# Mutating a minibinder against a LysR family transcriptional regulator

The target is a LysR family transcriptional regulator from Gammaproteobacteria.

Target sequence: MHKTTLEQWALLEKVVELGSFARAAEETNRSQSSVSYNLALLQERLGVALLAPSGRRAVLTPAGELLLNQVKPLLQAFAYVETHAATLRNGARTRLDLVVDSIFPRQRLFAILRQFQQRYPQTQVQAHRSAGKPG

Starting binder: SSEEVRELAELLGPGRVKAPPYPTLPGELYPSGIEIELASEDSFLVTVRYPDGSEETRRVPHRPGESADDYFIRLLETAMEMVEEWRRRQ

A model of the two together, with the target as the first chain:
Amino acid sequence: MHKTTLEQWALLEKVVELGSFARAAEETNRSQSSVSYNLALLQERLGVALLAPSGRRAVLTPAGELLLNQVKPLLQAFAYVETHAATLRNGARTRLDLVVDSIFPRQRLFAILRQFQQRYPQTQVQAHRSAGKPG
Amino acid sequence: SSEEVRELAELLGPGRVKAPPYPTLPGELYPSGIEIELASEDSFLVTVRYPDGSEETRRVPHRPGESADDYFIRLLETAMEMVEEWRRRQ
């Protein structure tokens, strides 16, 4: 069983990013008291202070920096799972895997793919470069 | 014109472009592979390997006045359309 929730860590990240409880509350559609309560509970459950006052703002403590940096990739991994589930559900996002000869100039290839992806942001193109001899 | 087709054929390298096997990246369950190869002086073939392992090939003729880069983009558009049509059949 986990002592803390992904939502609590995401709120911490948002407060730090925006530098404001009020802005974080606004962006997450929560009251300021809800944001404050959840961050207080997060710190209580861990038994360490993650935020400290710095003038009118709250800033990360050294423990807060360390732990949030460890949690950020976990938040991203969870978001990838949710994106993957949406791909399975909707089938709307297409990924094309293309293999091109290594002689294809890299800058020209990237410019072409950038132009394509600007036109079709719902389609991902992954280019792989061939070393020549058939494998 | 055939000059633009030859330019693209030199850039892509005939017969060496293959869809990679699956899966290739985290977060993708079944990527669709594409292969683009010269068919004639005026056209390329686009082959798509779908997530279920089946394949489909379409001939895409070059259009007069189309640059090599625009042609390549249109080959990618064709592959995208083929995948979308395949998904609708599922």

Every structure and outcome here comes from computation, not from an assay.

## Design 1: leucine in place of Ala19

Problem: What does this mutation in the binder's first strand do to binding?

Solution: It is predicted to impair binding, so the starting binder remains the reference. Ala19 grazes the target's Val99, and leucine only grazes Asp97. The added bulk may unsettle the neighbouring strand, where binder Ser32 loses its backbone hydrogen bond to target Arg95.

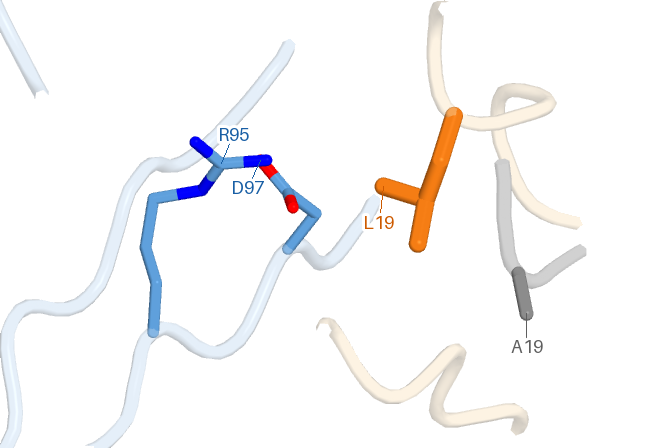
Leucine (orange) in place of Ala19 (gray) near target Arg95 and Asp97 (blue), with the old binder overlaid on the new pose. Dashes in these pictures mark polar contacts in a single prediction; the text counts only contacts that most of the models share.

## Design 2: glutamine in place of Ile36

Problem: What outcome is expected from this mutation in the binder's second strand?

Solution: Binding is likely impaired relative to the reference. Both side chains only brush the target's Leu98, but binder Ile34 loses its packing there, and Leu29 leaves target His84 and Leu88. Nonpolar isoleucine may support those contacts indirectly.

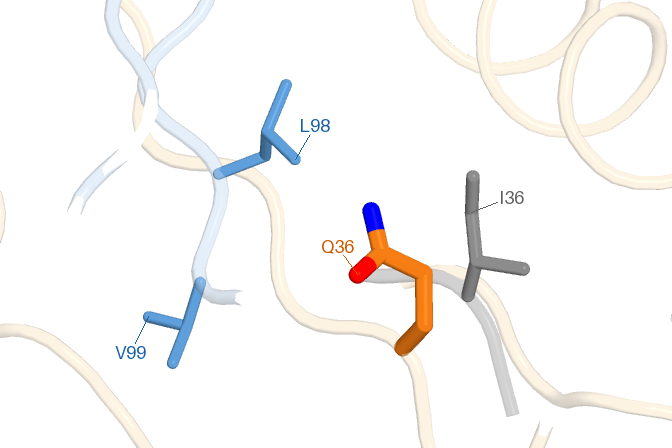
Glutamine in place of Ile36, near target Leu98 and Val99.

## Design 3: lysine in place of Leu11

Problem: Keep or toss this mutation in the binder's first helix?

Solution: Toss; predicted binding worsens. Leu11 packs against the target's Phe104, Pro105 and Arg108, while the variant cannot be placed reliably. A positive charge probably suits neither the nonpolar patch nor the arginine.

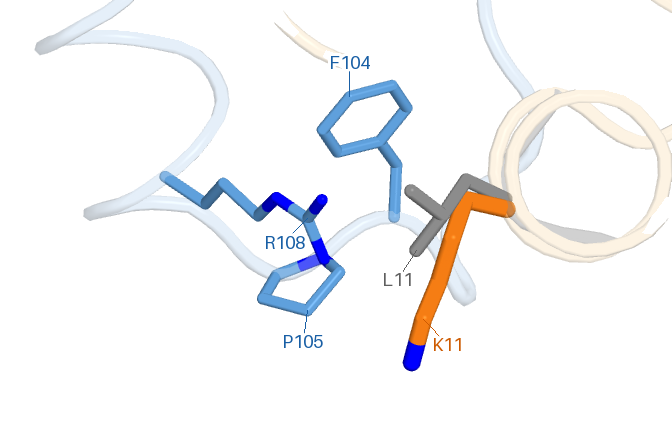
Lysine in place of Leu11, overlaid on the earlier pose by target Phe104, Pro105 and Arg108.

## Design 4: aspartate in place of Phe72

Problem: Does this mutation in the binder's second helix improve complementarity?

Solution: No, predicted binding worsens sharply. Phe72 rests against the target's Leu98, Phe104 and Ile112, and with aspartate no dependable pose emerges. A short, charged side chain would fill this hydrophobic site poorly and be costly to bury.

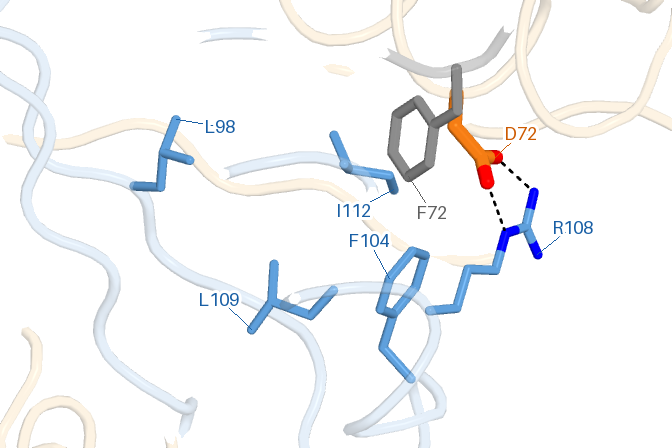
Aspartate in place of Phe72, among target Leu98, Phe104, Arg108, Leu109 and Ile112.

## Design 5: glutamate in place of Pro20, alanine in place of Pro21

Problem: Do these first-strand mutations make the binder weaker?

Solution: No, predicted binding is about the same, and the reference stays. Pro20 packs on the target's Asp97, Val99 and His128, whereas Glu20 makes a backbone hydrogen bond to Asp97. Pro21 has no steady contact, and Ala21 grazes target residues 94 to 96. In the shifted pose, binder Tyr22 bonds to target Arg95 while Ser32 lets go, so gains and losses may cancel.

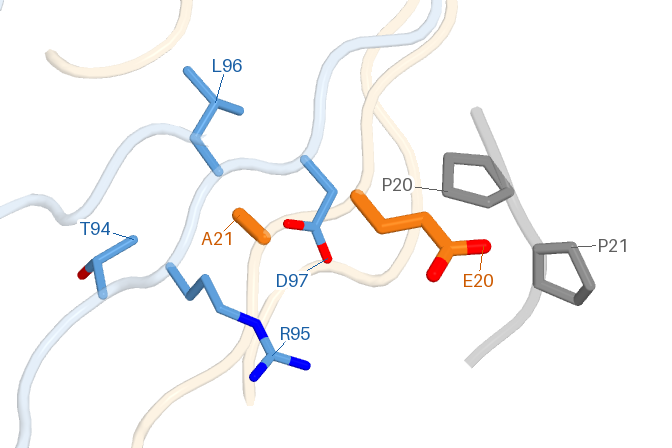
Glutamate and alanine in place of Pro20 and Pro21, with the old binder overlaid, beside target Thr94 through Asp97.

## Design 6: isoleucine in place of Pro31

Problem: Is the binder improved by this loop mutation?

Solution: It appears not; predicted binding worsens. Pro31 packs on the target's Arg95, which isoleucine hardly reaches. Binder Ser32 also loses its backbone bonds to target Arg95 and Asp97, suggesting that the rigid proline positions the second strand.

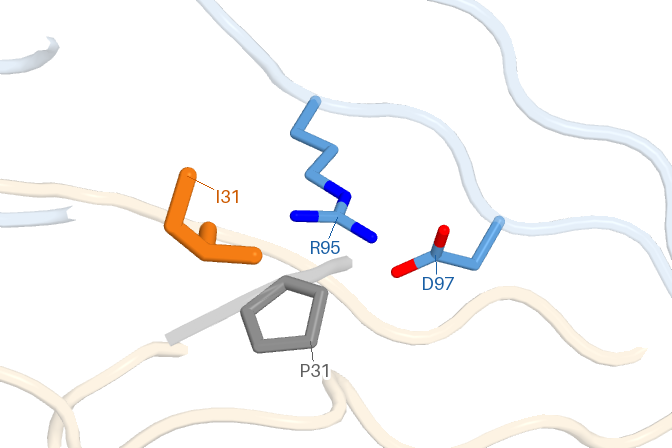
Isoleucine in place of Pro31, with target Arg95 and Asp97.

## Design 7: aspartate in place of Glu7, arginine in place of Ile73

Problem: What do these mutations, one in each binder helix, do to binding?

Solution: They are predicted to impair it severely. Glu7 forms a salt bridge with the target's Arg108, and Ile73 packs on Ile112 and Gln115. The variant's pose is uncertain. Aspartate may fall short, or arginine may be repelled by target Arg119, but the effects cannot be separated.

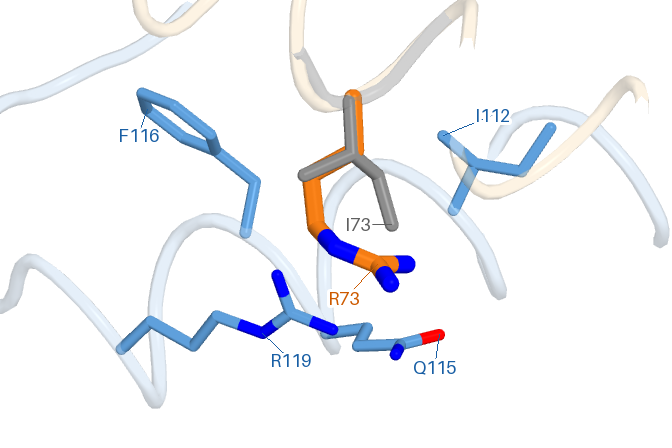
Arginine in place of Ile73, overlaid on the earlier pose by target Ile112, Gln115, Phe116 and Arg119.

## Design 8: isoleucine in place of Phe72

Problem: What outcome is expected from this second-helix mutation?

Solution: Binding is likely impaired relative to the reference. Isoleucine keeps the target's Phe104 and Ile112 but loses Leu98, and binder Leu12 slips off Phe104. It costs less than aspartate, suggesting that the site needs both hydrophobicity and the ring's reach.

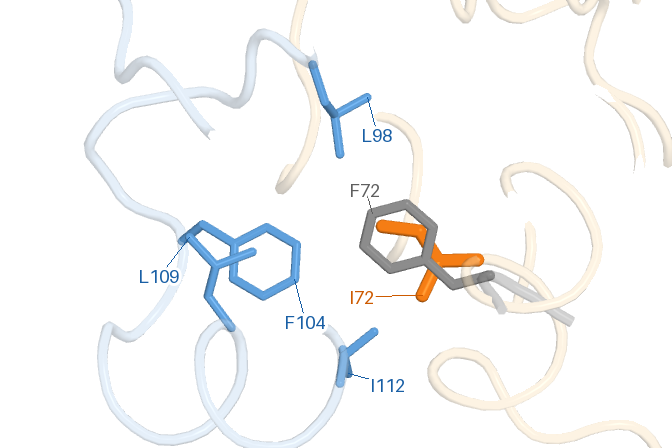
Isoleucine in place of Phe72, among target Leu98, Phe104, Leu109 and Ile112.

## Design 9: alanine in place of Pro21, leucine in place of Pro23

Problem: Keep or toss these first-strand mutations?

Solution: Keep; predicted binding improves greatly, making this the reference. Neither proline has a steady contact. In the shifted pose, Ala21 packs on the target's Leu98, and Leu23 on Thr94 and Leu96. Binder Pro20, Tyr22 and Thr24 gain backbone bonds to target Val99, Asp97 and Arg95, while Ser32 loses its bond to Arg95.

Proline lacks a backbone NH and restricts strand shape, so replacing two plausibly helps the strands pair. Neither mutation is tested alone, so the credit goes to the pair.

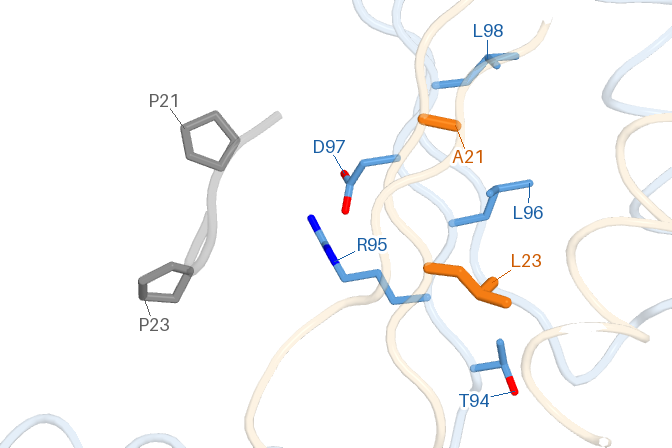
Alanine and leucine in place of Pro21 and Pro23, with the old binder overlaid, beside target Thr94 through Leu98.

## Design 10: threonine in place of Glu77

Problem: Does this mutation in the binder's second helix improve complementarity?

Solution: No, predicted binding worsens greatly. Glu77 makes a salt bridge to the target's Arg119 and a hydrogen bond to Tyr120. Short, neutral threonine merely packs against them. The pose shifts and binder Pro20 loses its bond to target Val99, so glutamate may anchor the wider interface.

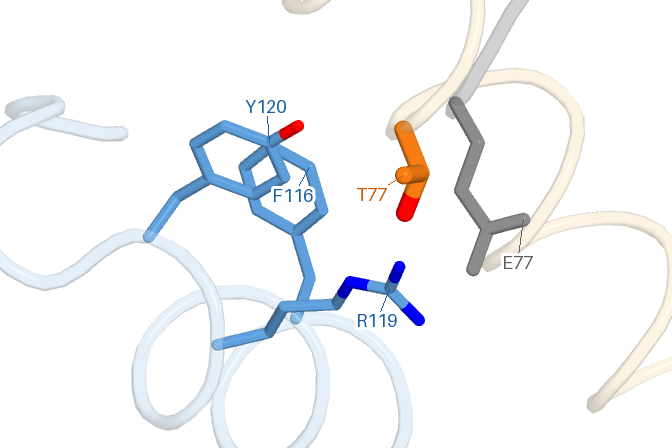
Threonine in place of Glu77, with target Phe116, Arg119 and Tyr120.

## Design 11: serine in place of Glu28

Problem: Does this loop mutation make the binder weaker?

Solution: Yes, it is predicted to be much weaker. Neither side chain touches the target steadily. The pose shifts and binder Pro26 leaves target Arg93, but the contacts do not explain so large a loss.

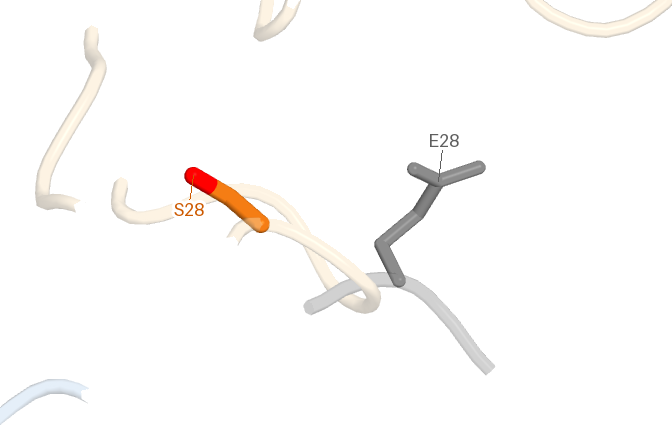
Serine in place of Glu28, with the old binder overlaid and no target residue close enough to draw.

## Design 12: glutamine in place of Leu12, serine in place of Gly13

Problem: Is the binder improved by these mutations where its first helix ends?

Solution: It appears not; predicted binding falls steeply. Leu12 packs on the target's Phe104, and Gly13 skims Asp101 and Ile103. The variant has no trustworthy pose. Lost hydrophobic packing, a strained turn, or both could be responsible.

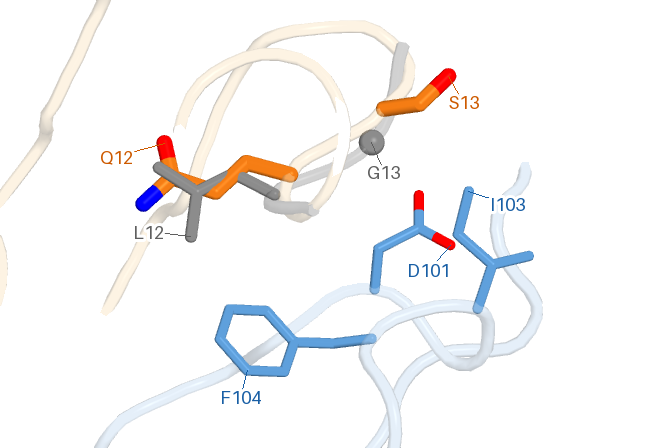
Glutamine and serine in place of Leu12 and Gly13, near target Asp101, Ile103 and Phe104.

## Design 13: arginine in place of Pro14, isoleucine in place of Pro20

Problem: What do these loop and strand mutations do to binding?

Solution: They leave predicted binding about the same, and the reference stays. Position 14 trades a glancing contact with the target's Asp101 for one with Gly135. Ile20 keeps proline's backbone bond to target Val99 but not its packing. Opposing effects could be hidden in the pair.

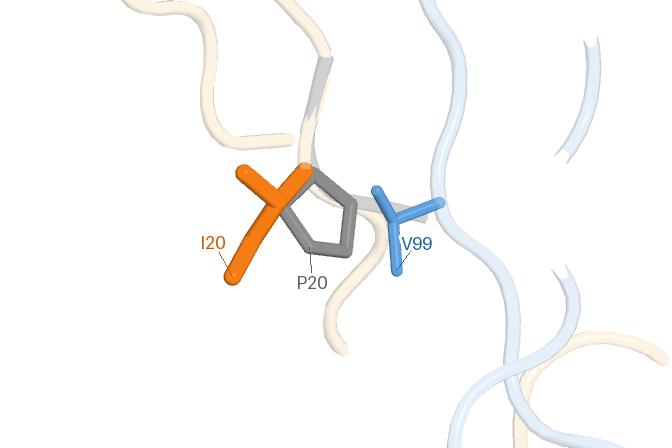
Isoleucine in place of Pro20, with the old binder overlaid, beside target Val99.

## Design 14: methionine in place of Leu12, glutamate in place of Leu25

Problem: What outcome is expected from these helix and loop mutations?

Solution: Binding is likely impaired relative to the reference. Methionine retains the packing on the target's Phe104, while position 25 goes from brushing Thr94 to brushing Arg93. The strand slips, with binder Lys18 replacing Pro20 as the backbone partner of target Val99. That slip may explain the loss, though either mutation could cause it.

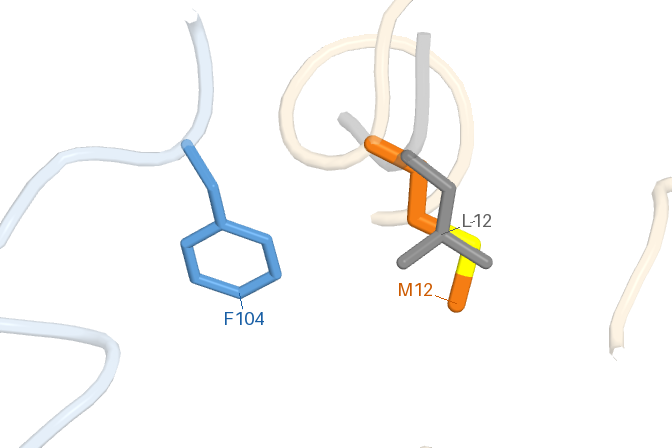
Methionine in place of Leu12, against target Phe104.

## Design 15: valine in place of Pro20

Problem: Keep or toss this first-strand mutation?

Solution: Keep; predicted binding improves, and this becomes the reference. Valine retains the backbone bond to the target's Val99, loses proline's packing there, and adds no contact that explains the gain. Its preference for strands may help, although the similar isoleucine brings no gain when paired with Arg14.

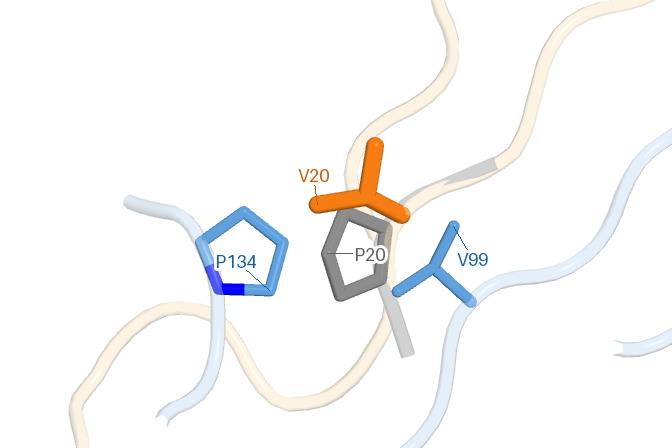
Valine in place of Pro20, near target Val99 and Pro134.

## Design 16: isoleucine in place of Leu29

Problem: Does this mutation in the binder's loop improve complementarity?

Solution: No, predicted binding worsens. Leu29 packs on the target's His84 and hydrogen-bonds to it through its backbone. Isoleucine only skims target Tyr80, Val81 and His84, perhaps because branching closer to the backbone spoils the fit.

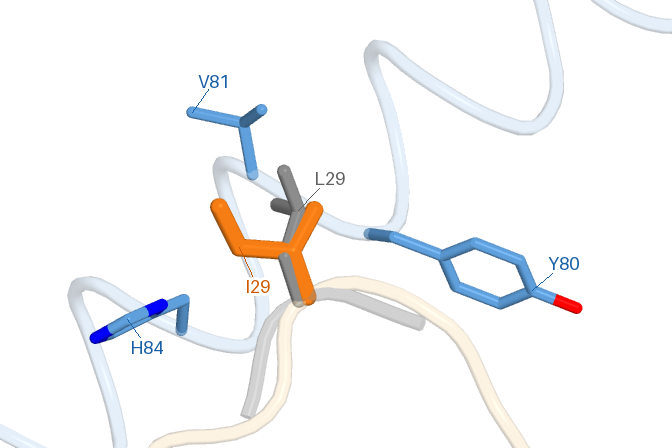
Isoleucine in place of Leu29, with the old binder overlaid, by target Tyr80, Val81 and His84.

## Design 17: lysine in place of Glu7, glycine in place of Glu28

Problem: Do these helix and loop mutations make the binder weaker?

Solution: Yes, it is predicted to be weaker. Lysine loses Glu7's salt bridge to the target's Arg108, and glycine loses Glu28's light touch on Thr87. The strand slips, breaking the backbone bonds of binder Val20 and Tyr22. Charge repulsion and a looser loop are both plausible causes.

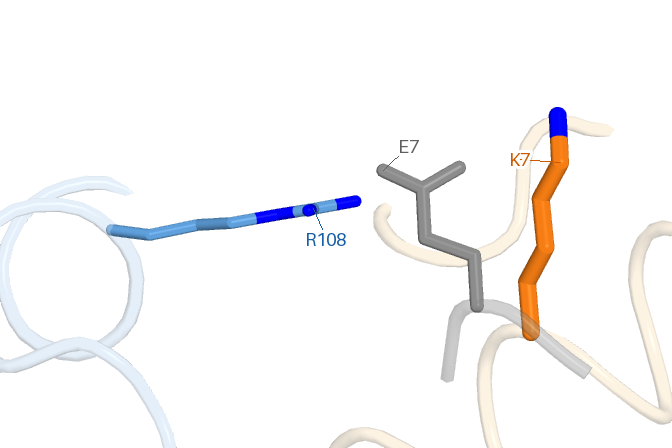
Lysine in place of Glu7, near target Arg108.

## What this target wants from a binder

The best is Design 15, which carries Val20, Ala21 and Leu23. It has a confidently modelled interface and is predicted to bind far better than the starting binder.

Final binder: SSEEVRELAELLGPGRVKAVAYLTLPGELYPSGIEIELASEDSFLVTVRYPDGSEETRRVPHRPGESADDYFIRLLETAMEMVEEWRRRQ

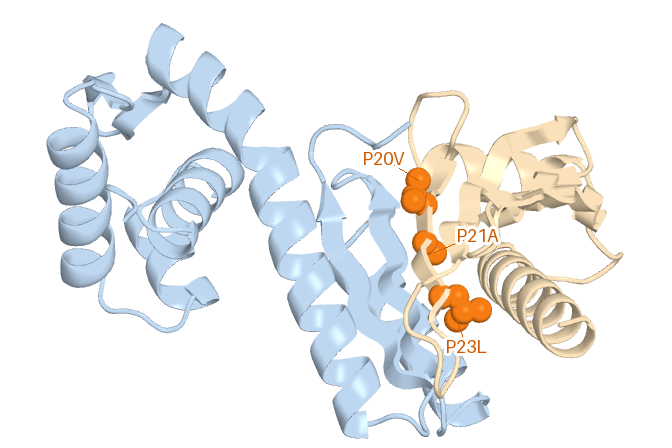
The final complex, with the target pale blue, the binder pale orange and the changed side chains as orange spheres.

The predictions favor a proline-free stretch at binder positions 20 to 24, with its backbone paired to the target's Val99, Asp97 and Arg95. Between those bonds, nonpolar Ala21 and Leu23 meet target Leu98 and Leu96.

They also favor a hydrophobic face, with binder Leu11, Leu12 and aromatic Phe72 around target Phe104. Binder Ile73, Leu76 and Met80 extend it across target Ile112, Phe116 and Tyr120. At its edges, acidic Glu7 and Asp69 pair with target Arg108, and Glu77 with Arg119. In the binder's loop, Leu29 suits target His84, and Glu28 is worth retaining despite its scant contact.

The predictions argue against charges in the hydrophobic face, smaller side chains at binder positions 72 and 77, and mutations that shift the paired strand out of register.